The site on this pyrimidine reductase from Amnibacterium posed a problem of mixed chemistry. Aliphatic side chains shared a helix with a charged glutamate, and polar loops lay on either side, so a binder had to cover nonpolar surface without stranding the polar groups around it.

The target sequence, possibly a single domain of the enzyme: MPVVDALLPAPTERVDLDREALRAWLDERYGLEGDAWVRVNLVTALGGQTTASDGTSDGLTGGIDRLLLAVLRRSADVVLVGAGTLRAERLGMPRTAALAVATRRGDLDPAILPEPSADGRRALVVCPHRVAPALRDRLGDRGRVLAVNGDPSTTPALLVEALASEGLHRVVCEGGAELAGRLVTAGVVDELDLTSAPLLAGGGPSLRALGGAWSLVGLLHDETDRLYARWRAPER

The starting binder, a nanobody: QLQLVESGGGLVQAGGSMRLSCAASGTIKYLIMGWHRQAPGKQRELVAKIIDDSTTYDDSVKGRFTISRDNTKNTVYLQMNSLKVEDTAVYYCAANRIGRKYWSYWGQGTQVTVSS

Co-folded model of the target and the binder:
Amino acid sequence: MPVVDALLPAPTERVDLDREALRAWLDERYGLEGDAWVRVNLVTALGGQTTASDGTSDGLTGGIDRLLLAVLRRSADVVLVGAGTLRAERLGMPRTAALAVATRRGDLDPAILPEPSADGRRALVVCPHRVAPALRDRLGDRGRVLAVNGDPSTTPALLVEALASEGLHRVVCEGGAELAGRLVTAGVVDELDLTSAPLLAGGGPSLRALGGAWSLVGLLHDETDRLYARWRAPER
Amino acid sequence: QLQLVESGGGLVQAGGSMRLSCAASGTIKYLIMGWHRQAPGKQRELVAKIIDDSTTYDDSVKGRFTISRDNTKNTVYLQMNSLKVEDTAVYYCAANRIGRKYWSYWGQGTQVTVSS
Repeated sequence: MPVVDALLPAPTERVDLDREALRAWLDERYGLEGDAWVRVNLVTALGGQTTASDGTSDGLTGGIDRLLLAVLRRSADVVLVGAGTLRAERLGMPRTAALAVATRRGDLDPAILPEPSADGRRALVVCPHRVAPALRDRLGDRGRVLAVNGDPSTTPALLVEALASEGLHRVVCEGGAELAGRLVTAGVVDELDLTSAPLLAGGGPSLRALGGAWSLVGLLHDETDRLYARWRAPER
Repeated sequence: QLQLVESGGGLVQAGGSMRLSCAASGTIKYLIMGWHRQAPGKQRELVAKIIDDSTTYDDSVKGRFTISRDNTKNTVYLQMNSLKVEDTAVYYCAANRIGRKYWSYWGQGTQVTVSS
């Protein structure tokens, strides 16, 4: 594994650990103490784009980024993604967390959903009430539909509350940038975990959100020159 | 610490109407807001909740009660129409951050008494 410098919080520390030891070290630093928490985890190029030239985040991934993502997923009840990100990234079912897919439309192709996990978990598809019957018919046993009472495109807080109604209170949103921005703007995100990749990339969406000033509560650097910033939301 | 103060309760005849207000000491824009009630000898129950513009009601009050909010005044309302004797209870305003398990902020309650 790459050498990691912990720059914040003080004191600074350099670690050169194998994969198992580094995972345990990250588990300690990123562990959740509460029973409810909403994180956004994104990797960005230096210019702020969340995808590489192939339209996925794979071209930006490196260093400890994948290990850190696994750490965040282990502490979560649910991984939340937009349908476009699922289509582009071809995500499988998380090992321990649920998978929730947010869609505004009733035209989700069942083929983009992962196969159920060995323990029988299926993707949750969160959608507006008005499209839920059509989605149930379309998806069959590939996914379970969770309808929100209202329009999640104008009230993204409904996604978080729908998950909470299922007992899924610790959320990690892995994108895309549009969904993440809507959640941040809605004031439901507690923490931004942003990886800065040492690349300049053309085009692609970036995180766009309105909000106050955020507090930097953690910063890691690895020897691939990636920065891993942990931002805490302002008090609300 | 967010504080909630209910007003508007009192005595009303069956079939009548009443409007409850809940004044908050801070912004409610990003909060889930709700009205609960507790009748004598019964457990507290959720009556209505609002998330931004999305409303949800207990079946016993659908079509008779309306929850609303004014974010510029940090105030939540419960309009109660066609009141019944079984609506008699202490009504509590409550709030919390969206996605939390428990309601963290509660008012002191206001008595609503519906006479036959």

Residues are numbered sequentially along each chain, without an antibody scheme. All structures were computer models, and every effect on binding was predicted from them rather than measured. Each step mutated the incumbent, the best binder up to that point.

The first step was S54->G/R100->P. Binder S54, in CDR2, had hydrogen-bonded to the backbone of target N149 and touched L158, while R100, in CDR3, had rested on target A36 and formed a salt bridge with D190. After these mutations, the binder likely bound far more loosely. It could not be placed reliably on the target. Glycine loosens a backbone and proline restricts it, so either could have disturbed its loop.

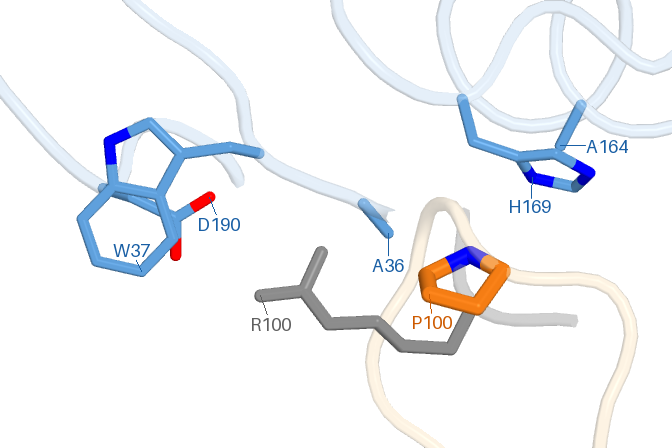
R100->P overlaid on the earlier pose, with the old side chain in gray, the new one in orange, and target A36, W37, A164, H169 and D190 in blue. Only one of the repeated predictions is pictured each time, with dashes for its possible hydrogen bonds; the description keeps to bonds found in a majority of the models.

Next came I98->F, at a CDR3 residue that had nestled among target A157, V160, E161 and V188. The mutation likely made the nanobody a looser binder than the incumbent. No dependable pose emerged, but a rigid aromatic ring was plausibly too bulky for this largely aliphatic patch.

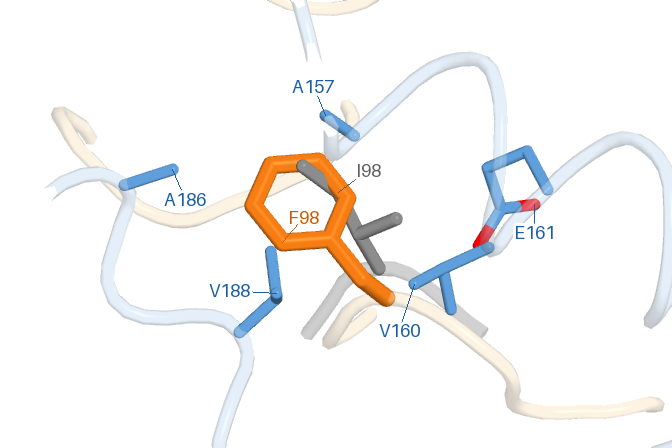
I98->F with target A157, V160, E161, A186 and V188.

T56->N/I98->H changed the same isoleucine along with CDR2's T56, which had only grazed target N149. The predicted effect on affinity was strongly detrimental. The binding geometry was uncertain. A polar ring may have suited the patch around binder position 98 poorly, although the asparagine's share could not be separated.

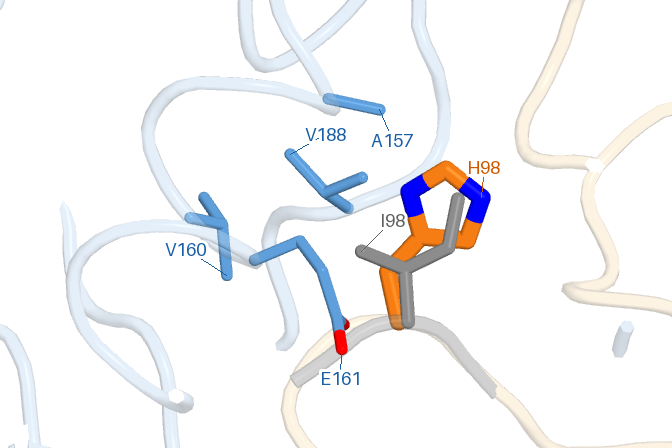
I98->H overlaid on the earlier pose, with target A157, V160, E161 and V188.

D52->H replaced a CDR2 aspartate that had lain against target T155 and hydrogen-bonded to it. With this mutation included, the binder was expected to underperform the incumbent. The histidine's contacts could not be assigned. Target T155 sat just before the start of a helix, where negative charge is often favorable, so losing the carboxylate may have mattered.

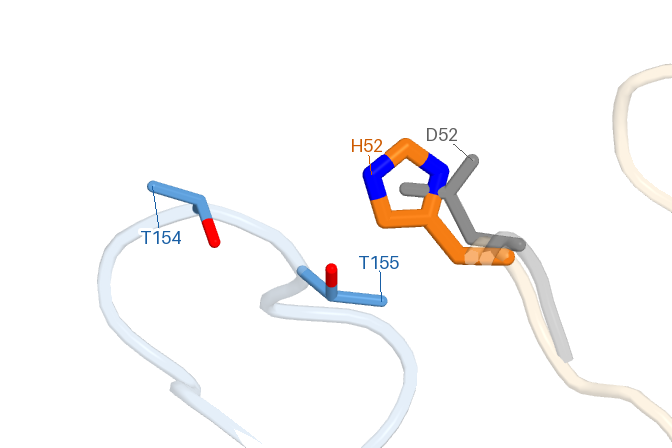
D52->H overlaid on the earlier pose, with target T154 and T155.

I98->L exchanged the side chain facing target A157, V160, E161 and V188 for its isomer. Predicted binding deteriorated sharply, and the starting design remained the incumbent. The model settled on no clear pose. Since leucine matches isoleucine in size and greasiness, shape was the likely issue: isoleucine branches at the beta carbon, next to the backbone, and leucine one carbon farther out.

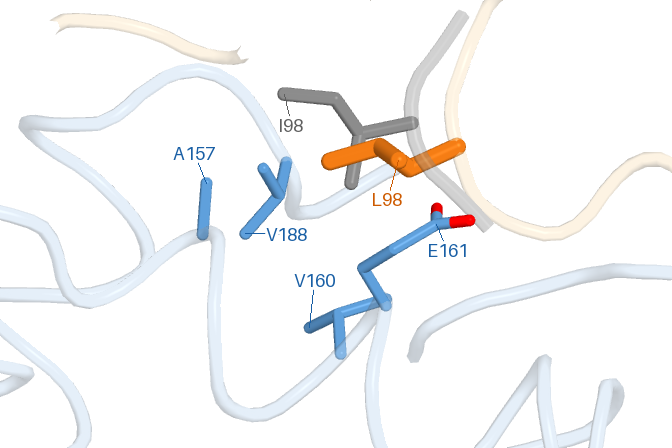
I98->L overlaid on the earlier pose, with target A157, V160, E161 and V188.

D52->E/S54->W altered the CDR2 residues that had hydrogen-bonded to target T155 and the N149 backbone, respectively. The pair was expected to improve binding, and this design became the incumbent. Binder E52 now reached target A157, and W54 spread across target N149, G150 and L158. The longer acid kept its charge and the indole covered more surface, and either could have supplied the gain.

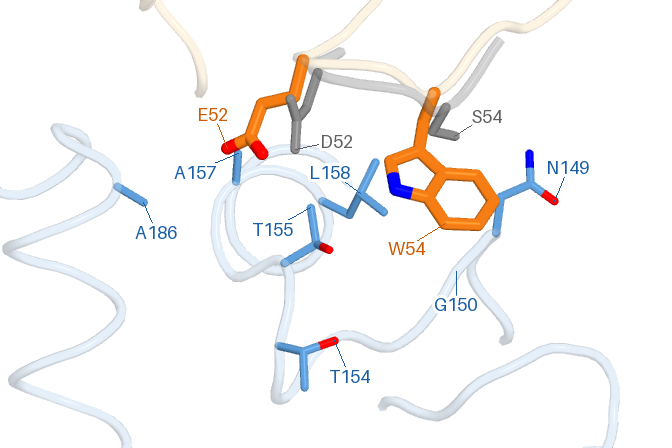
D52->E/S54->W with target N149, G150, T154, T155, A157, L158 and A186.

W54->S/R97->K took that indole off target N149, G150 and L158 and changed a CDR3 arginine that had been salt-bridged to target D190. Afterward the binder likely bound about as before, so the incumbent stayed. Binder S54 recovered its hydrogen bond to the target's N149 backbone, K97 scarcely reached target D190, and E52 shifted from target A157 to T155. Neither the indole nor the salt bridge seemed essential here, though opposing effects could have cancelled.

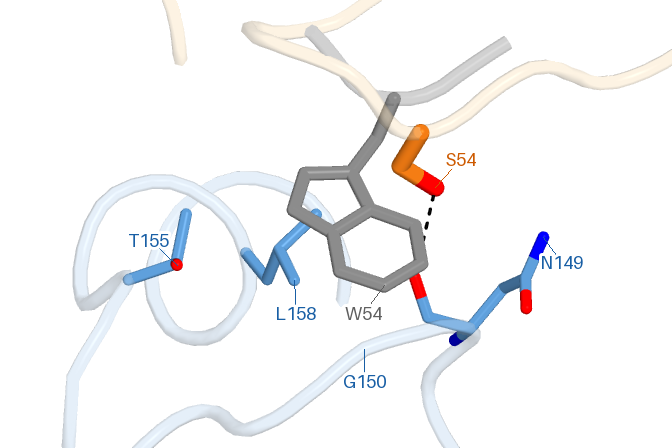
W54->S with target N149, G150, T155 and L158.

Y30->N/I32->V lay in CDR1, where Y30 had covered target A186, G187 and R236, and I32 had started out against target E161. These mutations likely made the nanobody a looser binder than the incumbent. N30 only brushed target R236 and V32 hardly met target E161, although binder K49 gained a salt bridge to that glutamate. The smaller side chains probably gave up more packing than the ion pair repaid.

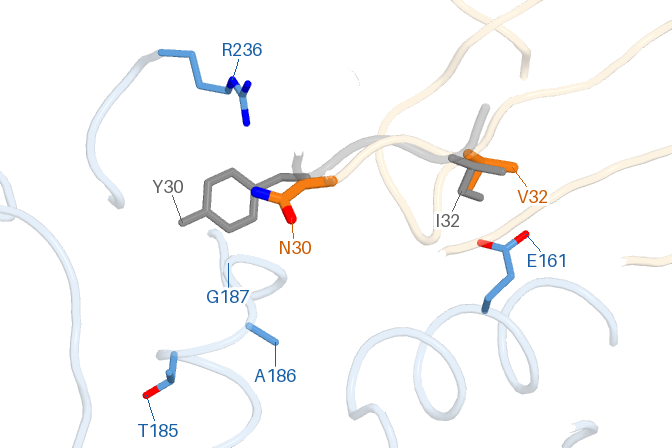
Y30->N/I32->V with target E161, T185, A186, G187 and R236.

R100->I replaced the binder arginine that had touched target A36 and paired with D190. The computed effect on affinity was detrimental. Without a trustworthy pose the cause stayed open, but a branched, wholly nonpolar side chain may have been a poor neighbor for the target's aspartate.

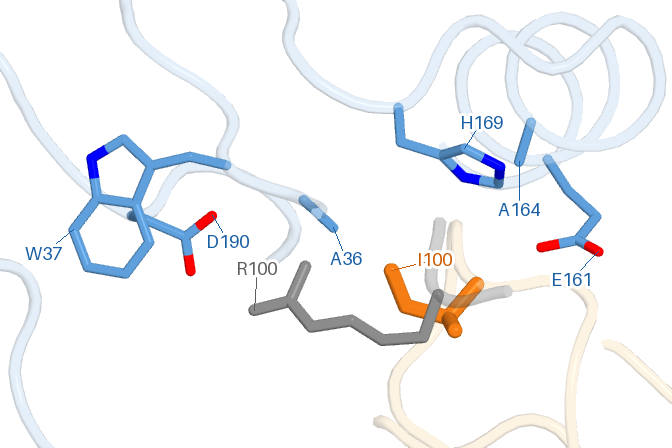
R100->I overlaid on the earlier pose, with target A36, W37, E161, A164, H169 and D190.

G99->I/K101->F also fell in CDR3. The backbone of G99 had hydrogen-bonded to target E161 and H169, and K101 had leaned on that same histidine. Carrying both mutations, the binder was predicted to underperform the incumbent by a wide margin. Its placement was unresolved. A bulky side chain in place of glycine may have pushed the backbone away from its partners, though losing the lysine could also have hurt.

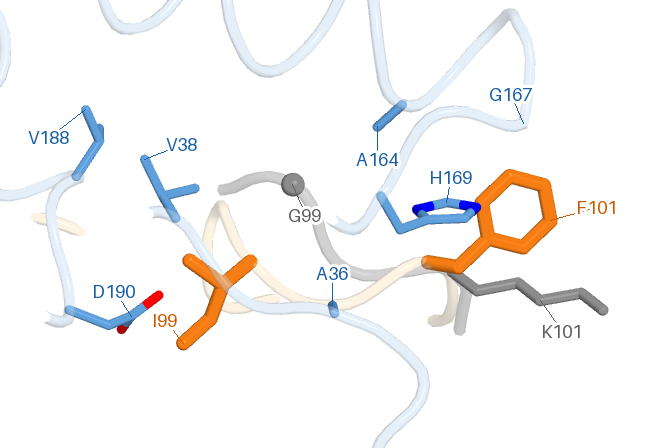
G99->I/K101->F overlaid on the earlier pose, with target A36, V38, A164, G167, H169, V188 and D190.

T56->D changed only the CDR2 threonine that had skimmed target N149. Modelled binding improved greatly, and the mutation joined E52 and W54 in the incumbent. D56 hydrogen-bonded to target N149, and W54 gained a hydrogen bond to that residue's backbone. Binder I51, E52 and W54 lost packing against target L158, A157 and G150, respectively. A carboxylate is a good acceptor for an asparagine amide, and the new bonds apparently outweighed those losses.

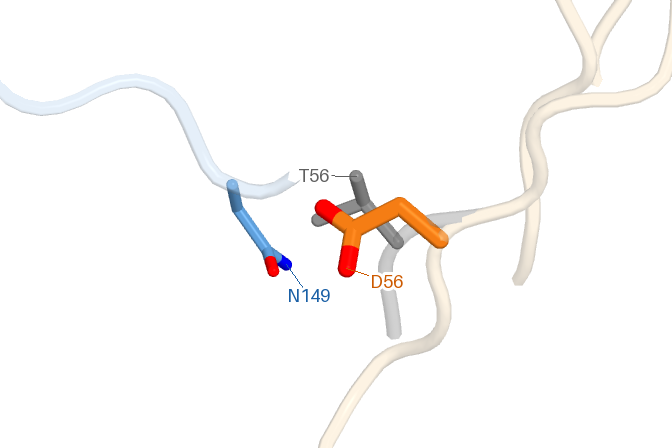
T56->D with target N149.

N96->L changed a CDR3 residue that had made no lasting contact with the target. It was expected to weaken binding severely. The leucine made no lasting contact either, and binder I32 gained packing against target E161, so the contacts did not explain the result. The asparagine may have helped hold CDR3 in shape.

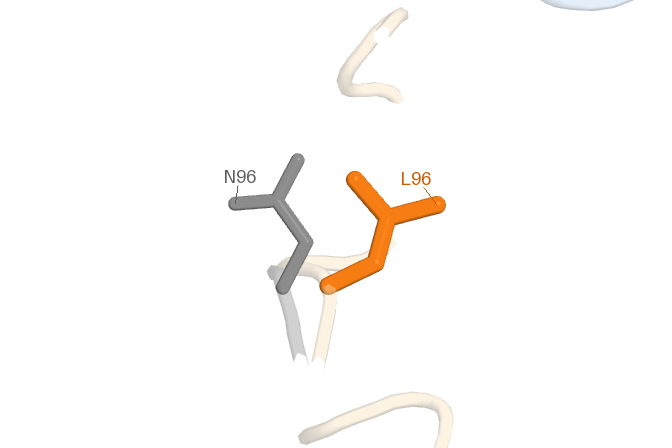
N96->L, with no target residue near enough to be drawn.

Y30->W/E52->R replaced the binder's ring on target A186, G187 and R236 and its acid beside target T155. After this step, the binder likely bound much more loosely. No convincing pose was found. A positive charge near the start of the target helix was one plausible cause, and crowding by the larger ring was another.

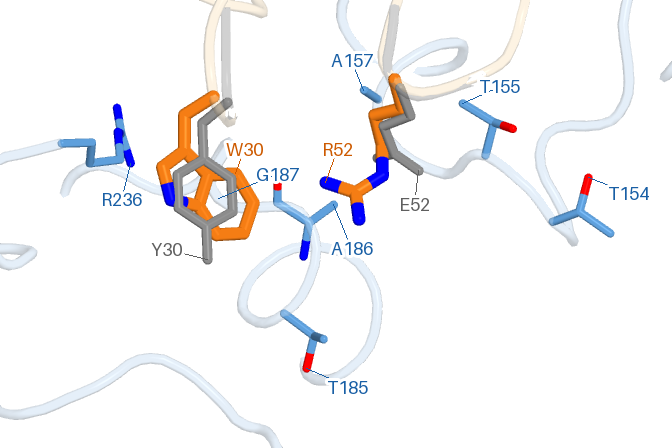
Y30->W/E52->R overlaid on the earlier pose, with target T154, T155, A157, T185, A186, G187 and R236.

In I98->V/R100->H, the isoleucine had sat among target A157, V160, E161 and V188, and the arginine had contacted target A36 and D190. With this pair included, the binder was predicted to outbind the incumbent, and both mutations were carried forward. V98 kept the isoleucine's partners, while H100 stayed on target A36 without the salt bridge.

Elsewhere, binder I32 and W54 regained packing with target E161 and G150, respectively, E52 hydrogen-bonded to the backbone of target A157, and K101 left target H169. Valine kept the beta branch with less bulk, which may have let the other loops settle closer, but its contribution could not be separated from the histidine's.

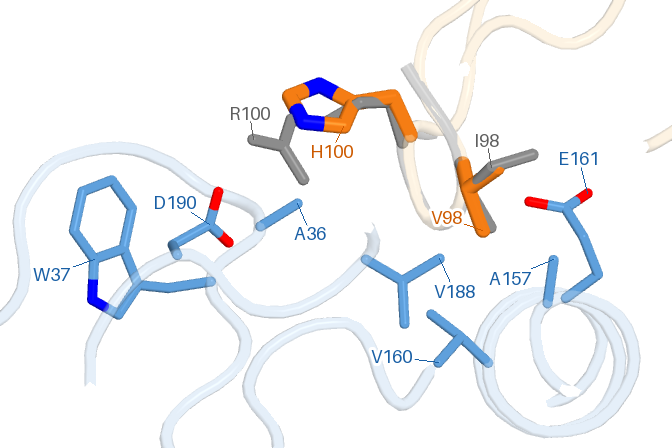
I98->V/R100->H with target A36, W37, A157, V160, E161, V188 and D190.

I32->K/V98->Y changed two binder residues that had touched target E161, the valine also meeting target A157, V160 and V188. The predicted effect on affinity was heavily detrimental. No reliable pose showed whether the lysine paired with the glutamate. Tyrosine probably fitted poorly, in line with the earlier rings at position 98, though the lysine may have added to the loss.

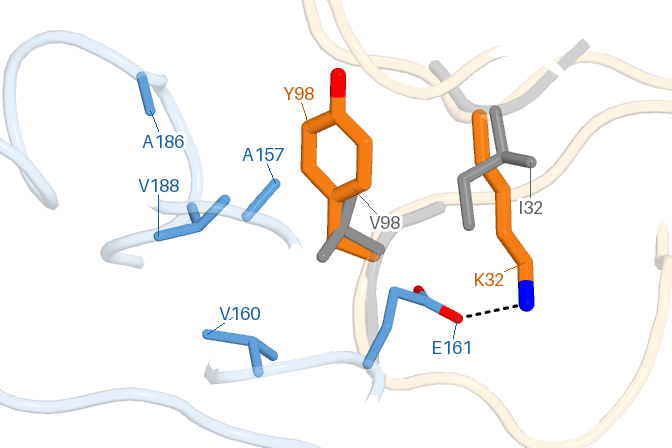
I32->K/V98->Y with target A157, V160, E161, A186 and V188.

E52->S/W54->S returned to CDR2. E52 had touched target T155 and bonded to the A157 backbone, while W54 had covered target N149, G150, T155 and L158 and bonded to the N149 backbone. With both serines, the binder was expected to fall far short of the incumbent. Their contacts could not be determined. Serine had been tolerated at position 54 earlier, which pointed toward the lost acid, although the indole may have become more important since D56 arrived.

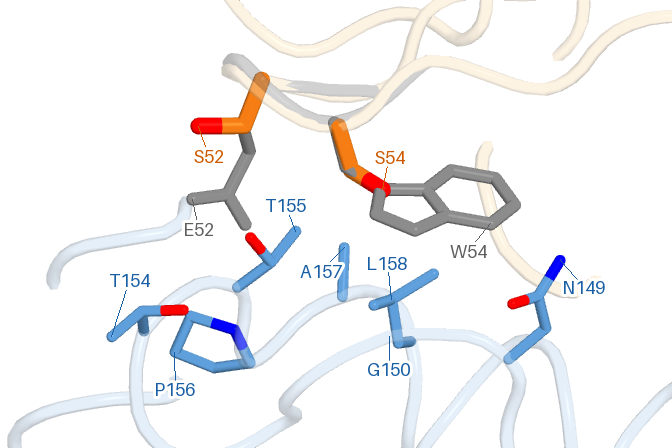
E52->S/W54->S overlaid on the earlier pose, with target N149, G150, T154, T155, P156, A157 and L158.

The best design overall carried D52->E/S54->W/T56->D/I98->V/R100->H. It was predicted to bind far better than the start, and its interface was modelled with confidence.

Its sequence: QLQLVESGGGLVQAGGSMRLSCAASGTIKYLIMGWHRQAPGKQRELVAKIIEDWTDYDDSVKGRFTISRDNTKNTVYLQMNSLKVEDTAVYYCAANRVGHKYWSYWGQGTQVTVSS

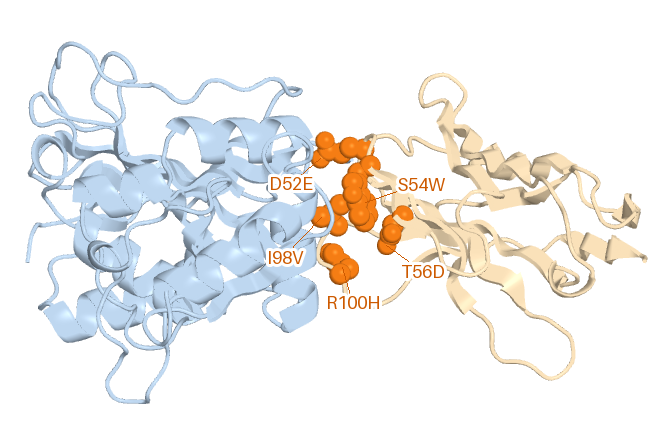
The whole final complex, with the target in pale blue, the binder in pale orange and the side chains that differ from the start as orange spheres.

In the binder's CDR2, the predictions favored an aspartate at 56 bonding to target N149, the only gain traced to a single mutation. They also favored an acid at 52 near target T155 and A157, together with a tryptophan at 54 whose separate worth was unclear. In CDR3 they favored a compact, beta-branched aliphatic residue at 98, glycine at 99 with its backbone bonded to target E161 and H169, and a polar residue such as histidine or arginine at 100, against target A36. In CDR1, Y30 and I32 supplied packing.

The predictions disfavored leucine or rings at binder position 98, histidine at 52, isoleucine at 100, and leucine at 96, even though that position had no steady target contact. On the weaker evidence of paired mutations, they also argued against other nonacidic residues at 52 and against replacing Y30, I32 or G99.